Designing a minibinder against a Flavobacterium DUF4082 protein

The surface this binder covers, on a DUF4082 domain-containing protein from Flavobacterium, is a spread of strands and loops where aromatic rings lie among polar and charged side chains. The 94-residue binder meets it mainly with two helices and a strand.

Target sequence: MTVSCSNKDSEFYNDVFVNSPNLVSVELVPDAMLKQTLYINANIPRYITEANQTNKLDIYKTTGGATRLYFSYELEKKIDANWSIVGIADNQLTTINGEAFSGSFIYGSSIYNPATKIYEYRVGIKSLAPGQYRLSFGYNSNSTTDVEFRSESVGNNLFLNLNSTYSALDGGGYYSFTIN

Starting binder: MRVRYGDLELSVRELFDLQSEGVARNRELFRELYRLRRRSRTFEEAVEAFRRFREEHPERLEGIPGVVFMQFAGDRARVFILTPEELRVYELEV

The predicted pose of the binder on its target:
């Protein structure tokens, strides 16, 4: 049995927790051939208004210059009476901003643009078969109705955890939609 | 299962693929493990929480690739691998 630990890591590990609502949006967009693409947007300003606060938090400065905020989401399709995970292939992703790895869930990165001062993410999922779908962010989130972003550390062992309630999610934590 | 991770040259994508396979096999387990990590305030608390889980529920970890948590720090990633036999924490180049 082996546990590999660094003295630096154990002594300097810091998580910072922040809440700021409605940092995510989801939209279903038809193309010129009326085929539908589900876009997930996660454009997070450097200067965040925290819940119940009057001043803004500079999350770039707070993290010491982190350029990536990570989050995840998953897609299910209704098959008969049940919901089944939809595996998304890489060639189904239309990446406009940010970065995403696809699989049984999607691991996304909002990437800091110094010109706009926004951590930018806009990725589309295309080529979905017709049917009833639901999208959730619950796998890596504190609760089903939230989206949680986690920053990289820039080598200072500080990680920002940004929790964002998304008002378009229903009580079960889902954004439901239909592909025709 | 002894996973050969001492000499890891896996990319971030390959680690994600392993984690994605684990989640596909048992999403509820991986969500539970994520919450254990999130409740831990220090590295030592996280290690102890994962070790305790392994000792109490080793059967739930069988047959799963075991990449349960990843952190990113600059050009490196820290990866937590939990199997029925052990917990290992690796630091890898991204």
């Amino acid at each position: 049995m082996t546990v590999s630990c660094s003295n630096k890591d154990s002594e300097f590990y810091n998580d910072v927790f922040v809440n700021s609502p409605n940092l995510v949006s989801v939209e279903l967009v038809p193309d010129a051939m009326l085929k539908q693409t589900l876009y997930i947007n996660a454009n997070i300003p450097r200067y965040i208004t925290e819940a119940n606060q009057t001043n803004k938090l500079d999350i770039y400065k707070t993290t010491g210059g982190a350029t990536r905020l990570y989050f995840s989401y998953e897609l299910e399709k209704k098959i008969d009476a049940n919901w089944s995970i939809v595996g998304i292939a890489d060639n189904q992703l239309t990446t406009i901003n940010g970065e995403a790895f696809s699989g049984s869930f999607i691991y996304g990165s909002s990437i800091y643009n110094p010109a706009t001062k926004i951590y930018e993410y806009r990725v589309g999922i295309k080529s979905l078969a017709p049917g009833q779908y639901r999208l959730s962010f619950g796998y890596n989130s504190n609760s089903t109705t939230d989206v949680e972003f986690r920053s990289e550390s820039v080598g200072n062992n500080l990680f920002l955890n940004l929790n964002s309630t998304y008002s378009a999610l229903d009580g079960g934590g889902y954004y439901s939609f239909t592909i025709n | 299962m002894r996973v050969r991770y001492g000499d890891l040259e896996l990319s971030v994508r390959e680690l994600f693929d392993l984690q994605s396979e684990g989640v596909a096999r048992n999403r509820e387990l991986f969500r539970e493990l994520y919450r254990l990590r999130r409740r831990s305030r220090t590295f030592e608390e996280a290690v102890e929480a994962f070790r305790r889980f392994r000792e109490e529920h080793p059967e739930r970890l069988e047959g799963i690739p075991g990449v349960v948590f990843m952190q990113f720090a600059g050009d490196r990633a820290r990866v937590f691998i939990l199997t029925p036999e052990e917990l290992r924490v690796y630091e890898l180049e991204v």

Every structure and outcome here is predicted by computation, and none comes from measurement. Each round makes substitutions in the parent sequence, meaning the best design so far, and is judged against it. Residues belong to the binder unless marked as the target's.

1. Do Glu9Asn, Phe43Lys and Gln71Glu sacrifice binding strength? Result: No, predicted strength improves. On the first strand, Gln71 rests against target Phe159. Glu71 keeps that contact, adding a salt bridge to target Arg150 and a hydrogen bond to target Tyr13. In the third helix, position 43 trades packing against target Cys5 and Tyr13 for a backbone hydrogen bond with target Glu11. Loop position 9 makes no lasting contact either way, and Arg78 loses its salt bridge to target Asp9. The new charge pair plausibly helps, but no single substitution can take the credit. All three are carried forward.

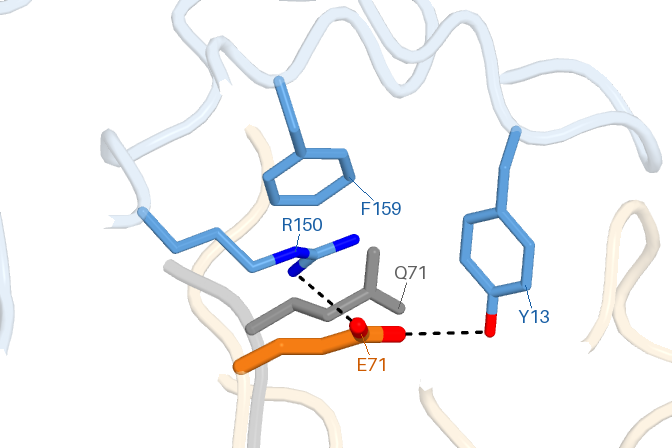
Gln71Glu, with the old side chain gray, the new one orange, and target Tyr13, Arg150 and Phe159 blue. These views use one predicted model apiece and draw its polar contacts as dashes; only those that persist from model to model count as bonds in the text.

2. Is Glu71Ile expected to increase the binder's affinity for the target? Result: No; a large decrease is expected. The variant cannot be placed reliably on the target, so its contacts are unknown. Isoleucine can neither pair with target Arg150 nor hydrogen-bond to target Tyr13 through its side chain, which probably explains the loss.

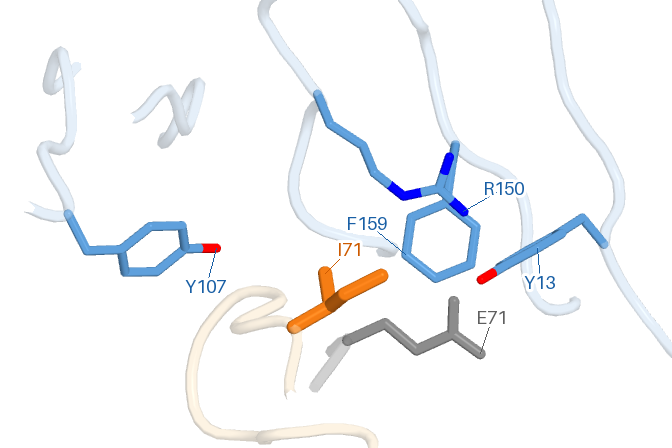
Glu71Ile beside target Tyr13, Tyr107, Arg150 and Phe159.

3. Were the binder to carry Gln19Ala, Arg27Lys and Arg35Trp, how would it fare? Result: Likely far worse than the parent sequence. In the first helix, Ala19 gives up glutamine's contact with target Phe105, and neighbouring Ser20 loses hydrogen bonds to target Ser104. In the second, Lys27 keeps the salt bridge to target Glu74, while Trp35 adds packing against target Ser141 and Asn142. A loosened first helix may outweigh that gain.

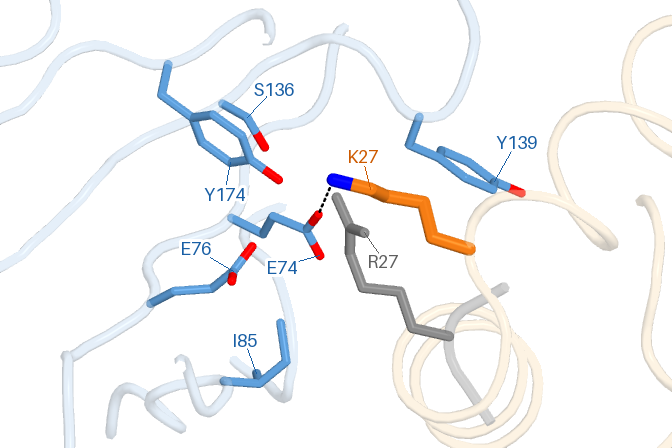
Arg27Lys with target residues including Glu74, Ile85 and Tyr139.

4. What should we expect Glu71Ala to do to binding strength? Result: Probably weaken it greatly. Alanine touches target Phe12 but gives up glutamate's contacts with target Tyr13, Arg150 and Phe159. Arg37 also loses its hydrogen bond to target Tyr13. This lone substitution suggests that the site rewards glutamate's charge and reach.

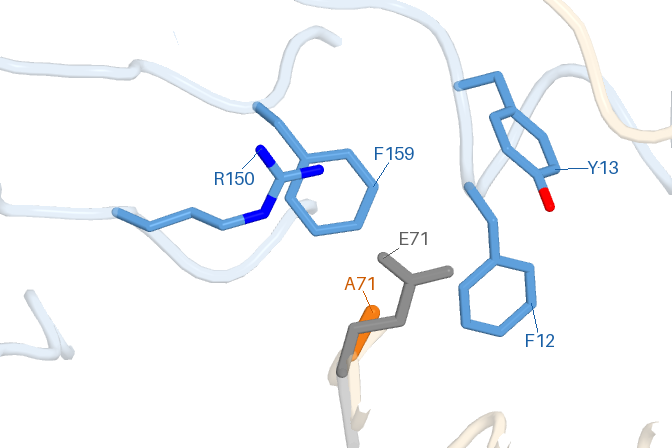
Glu71Ala among target Phe12, Tyr13, Arg150 and Phe159.

5. Is the variant with Phe16Asn, Arg27Lys and Phe30Trp worse at binding than the parent sequence? Result: Yes, it is predicted to be much worse. No dependable bound arrangement emerges. In the parent, Phe16 of the first helix nestles among target Phe101, Phe105 and Tyr107, while Phe30 of the second meets target Tyr139. Small, polar asparagine seems poorly suited to that aromatic cluster, though the other substitutions may contribute.

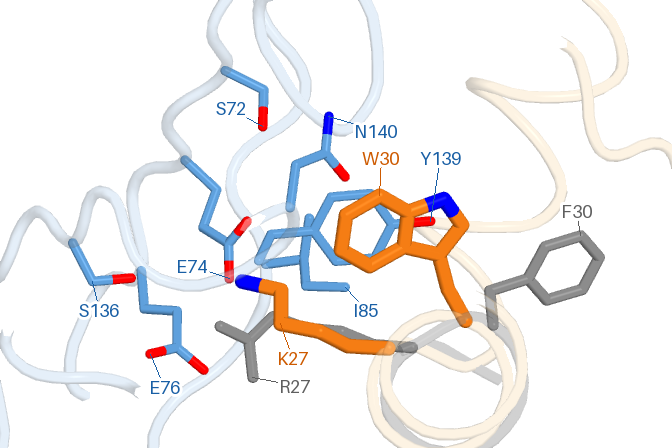
Arg27Lys and Phe30Trp, laid onto the parent's pose near target Glu74, Ile85 and Tyr139.

6. Does Ala73Leu sacrifice binding strength? Result: No, predicted strength improves greatly. On the first strand, Ala73 only grazes target Ser153, Asn157 and Phe159. Leucine reaches far enough to sit against the ring of target Phe159, and burying more nonpolar surface is the likely benefit. Arg31 also gains a hydrogen bond to the backbone of target Ser141. This variant becomes the parent sequence.

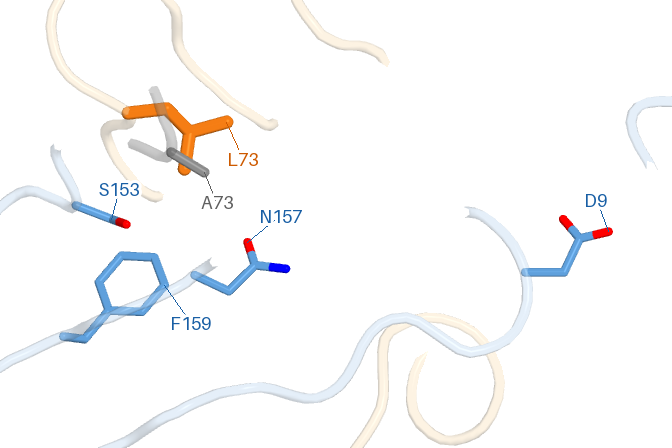
Ala73Leu with target Asp9, Ser153, Asn157 and Phe159.

7. Is Arg27Pro expected to increase affinity? Result: No; a steep decrease is expected. Arg27 forms a salt bridge with target Glu74 and lies against target Tyr139, whereas proline merely brushes target Ile85. The binder shifts, and Arg13, Ser20 and Arg31 lose contacts too. Proline removes the charge and lacks the backbone hydrogen that helices rely on, so it may also distort the second helix.

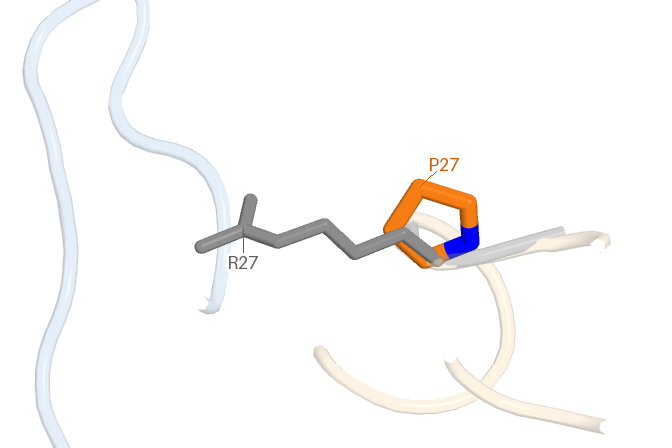
Arg27Pro, with the parent binder laid onto the variant's pose.

8. Were the binder to carry Arg38His, Phe72Tyr and Phe80Tyr, how would it fare? Result: Likely much worse than the parent sequence. Its position on the target is uncertain. In the parent's second helix, Arg38 pairs with target Glu148 and hydrogen-bonds to target Asn161, a job that shorter, mostly neutral histidine may not manage. Tyrosine adds a hydroxyl both at position 72, which lay against target Tyr70 and Tyr107, and at position 80, on the interface's fringe. These effects cannot be separated.

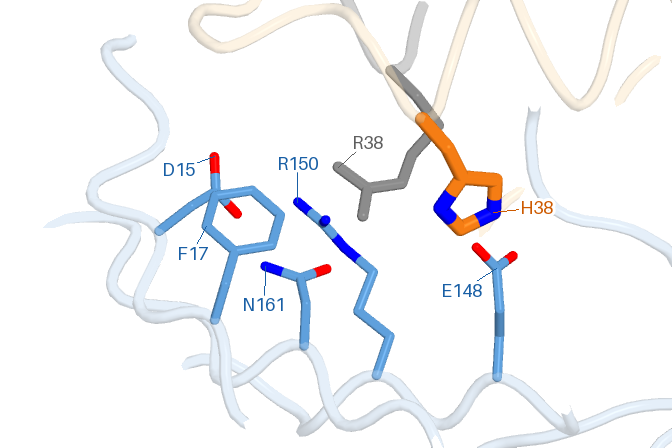
Arg38His with target residues including Glu148, Arg150 and Asn161.

9. What should we expect Arg37Tyr, Glu71Asp and Phe72Leu to do to binding? Result: Probably weaken it sharply. In the second helix, Tyr37 loses arginine's hydrogen bond to target Tyr13. Asp71 keeps the salt bridge to target Arg150 but no longer engages target Tyr13 or Phe159. Leu72 still meets target Tyr70 and Tyr107, without the backbone hydrogen bond to target Ser153. Keeping the charge at 71 is apparently not enough in this combination.

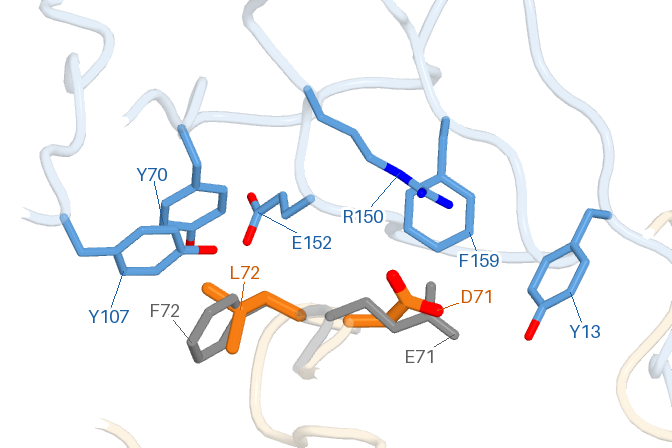
Phe72Leu and Glu71Asp near target Tyr13, Tyr70, Tyr107 and Arg150.

10. Is the variant with Met1Ile, Arg35Thr and Met70Ile worse at binding than the parent sequence? Result: Yes, far worse by prediction. It yields no trustworthy model of the complex. Yet Met1 has no persistent target contact, Arg35 only skims target Ser141, and Met70 hardly reaches target Tyr107. The contacts do not explain this result.

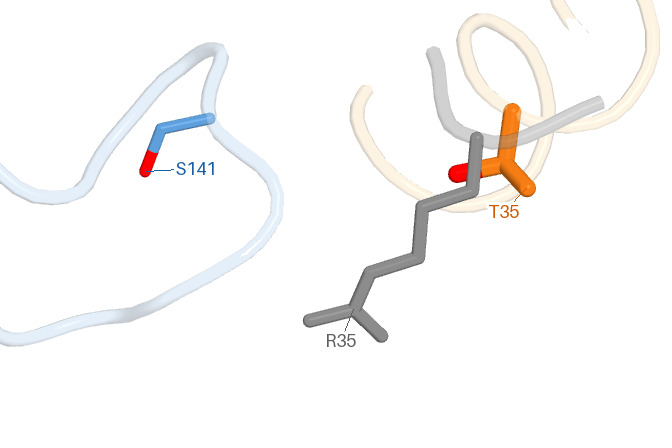
Arg35Thr, laid onto the parent's pose beside target Ser141.

11. Do Phe16Thr, Arg38Glu and Leu73Thr sacrifice binding strength? Result: Yes, a great deal of predicted strength is lost. With no reliable placement, only the old contacts offer clues. Threonines replace the larger nonpolar groups that met the target's aromatic cluster and its Phe159, while Glu38 would bring a negative charge toward target Glu148. Any of these could hurt.

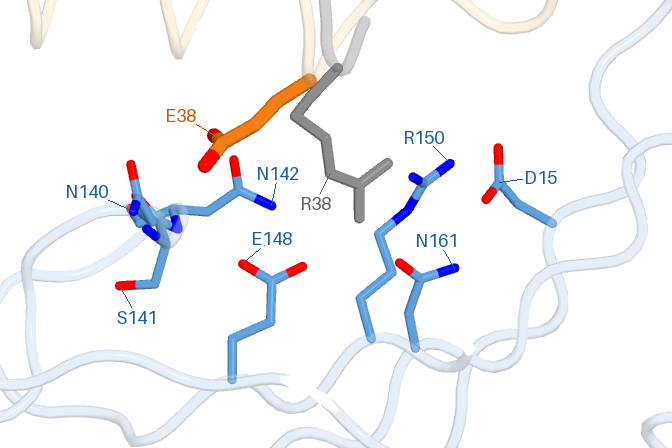
Arg38Glu, laid onto the parent's pose near target Glu148, Arg150 and Asn161.

12. Are Asp17Asn, Glu44Pro and Arg78Gln expected to increase affinity? Result: No; a decrease is expected. Position 17 stays out of lasting contact, while Pro44, in the third helix, gains contact with target Glu11. On the second strand, Gln78 loses arginine's hydrogen bond to target Asn157. The unchanged Glu71 also lets go of target Tyr13, so part of the cost may be indirect.

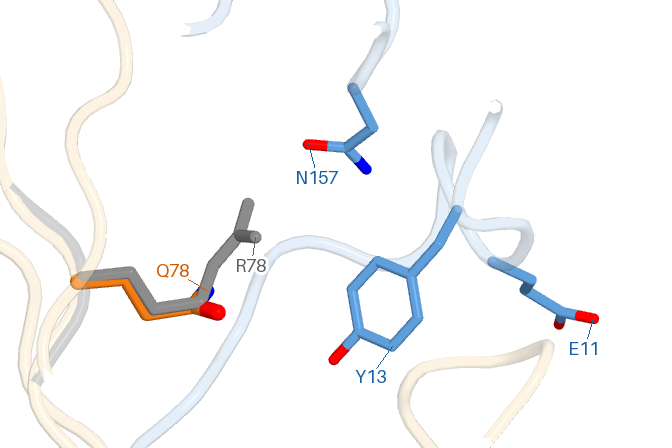
Arg78Gln with target Glu11, Tyr13 and Asn157.

13. Were the binder to carry Phe16His, His57Asn and Phe80Gln, how would it fare? Result: Likely far worse than the parent sequence. The modelled complex is too uncertain to read. Histidine keeps a ring at 16, but a smaller, more polar one that may suit the target's aromatic cluster less well. Loop residue His57 and second-strand Phe80 had little or no target contact, though replacing them could affect the binder's own fold.

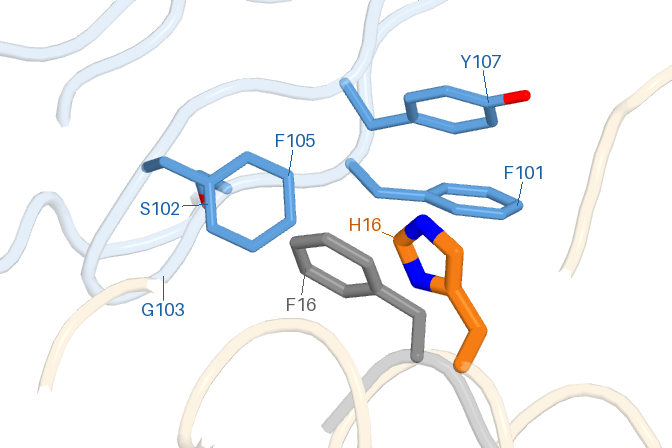
Phe16His, laid onto the parent's pose among target Phe101, Phe105 and Tyr107.

14. What should we expect Ala24Arg, Arg60Lys and Leu73Ala to do to binding? Result: Probably weaken it severely. No convincing binding position is found. Returning to Ala73 undoes the substitution that improved packing against target Phe159 in round 6, a likely cost. Arg24 also adds bulk where the first helix just grazed target Ser104, while loop residue Arg60 had no regular partner on the target.

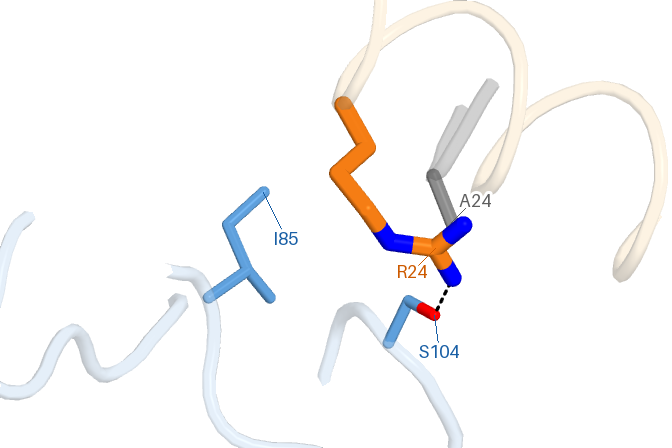
Ala24Arg with target Ile85 and Ser104.

15. Is the variant with Arg38Ala, Phe72Trp and Leu73Asn worse at binding than the parent sequence? Result: Yes, it is computed to be much worse. Ala38 loses arginine's links to target Glu148 and Asn161. Trp72 adds contact with target Phe101 but drops the backbone hydrogen bond to target Ser153. Asn73 still touches target Phe159 and bonds to the backbone of target Ser153. The new contacts apparently cannot make up for losses that include a salt bridge and leucine's nonpolar surface.

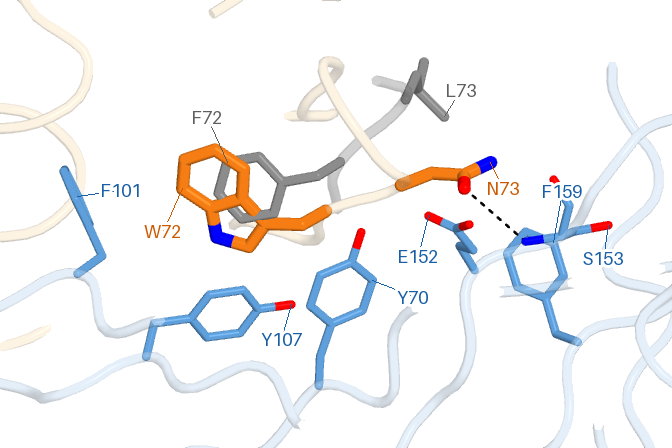
Phe72Trp and Leu73Asn near target Tyr70, Phe101, Ser153 and Phe159, with the parent binder laid onto the variant's pose.

The best design is the one from round 6, carrying Glu9Asn, Phe43Lys, Gln71Glu and Ala73Leu. It is predicted to bind far better than the start, and its interface is modelled with confidence.

Final binder: MRVRYGDLNLSVRELFDLQSEGVARNRELFRELYRLRRRSRTKEEAVEAFRRFREEHPERLEGIPGVVFMEFLGDRARVFILTPEELRVYELEV

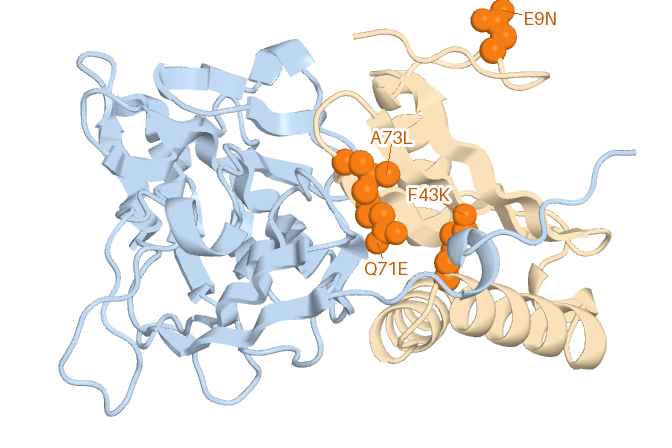
The final complex, with the target pale blue, the binder pale orange and side chains that differ from the start as orange spheres.

For this target, the predictions most clearly favor three side chains, each tested by a lone substitution. Glutamate at 71 reaches target Arg150 and Tyr13, nonpolar leucine at 73 covers target Phe159, and arginine at 27 pairs with target Glu74, although only proline was tried alone against it.

Combined substitutions give weaker support for keeping Phe16 in the target's aromatic cluster, Phe72 against target Tyr70 and Tyr107, Arg37 beside target Tyr13, and positively charged Arg38 facing target Glu148. The predictions disfavor alanine or isoleucine at 71, proline at 27 and, less certainly, smaller or polar replacements at 16 and 73. They also caution against assuming that extra contacts always help, or that residues at the edge of the interface can be changed freely.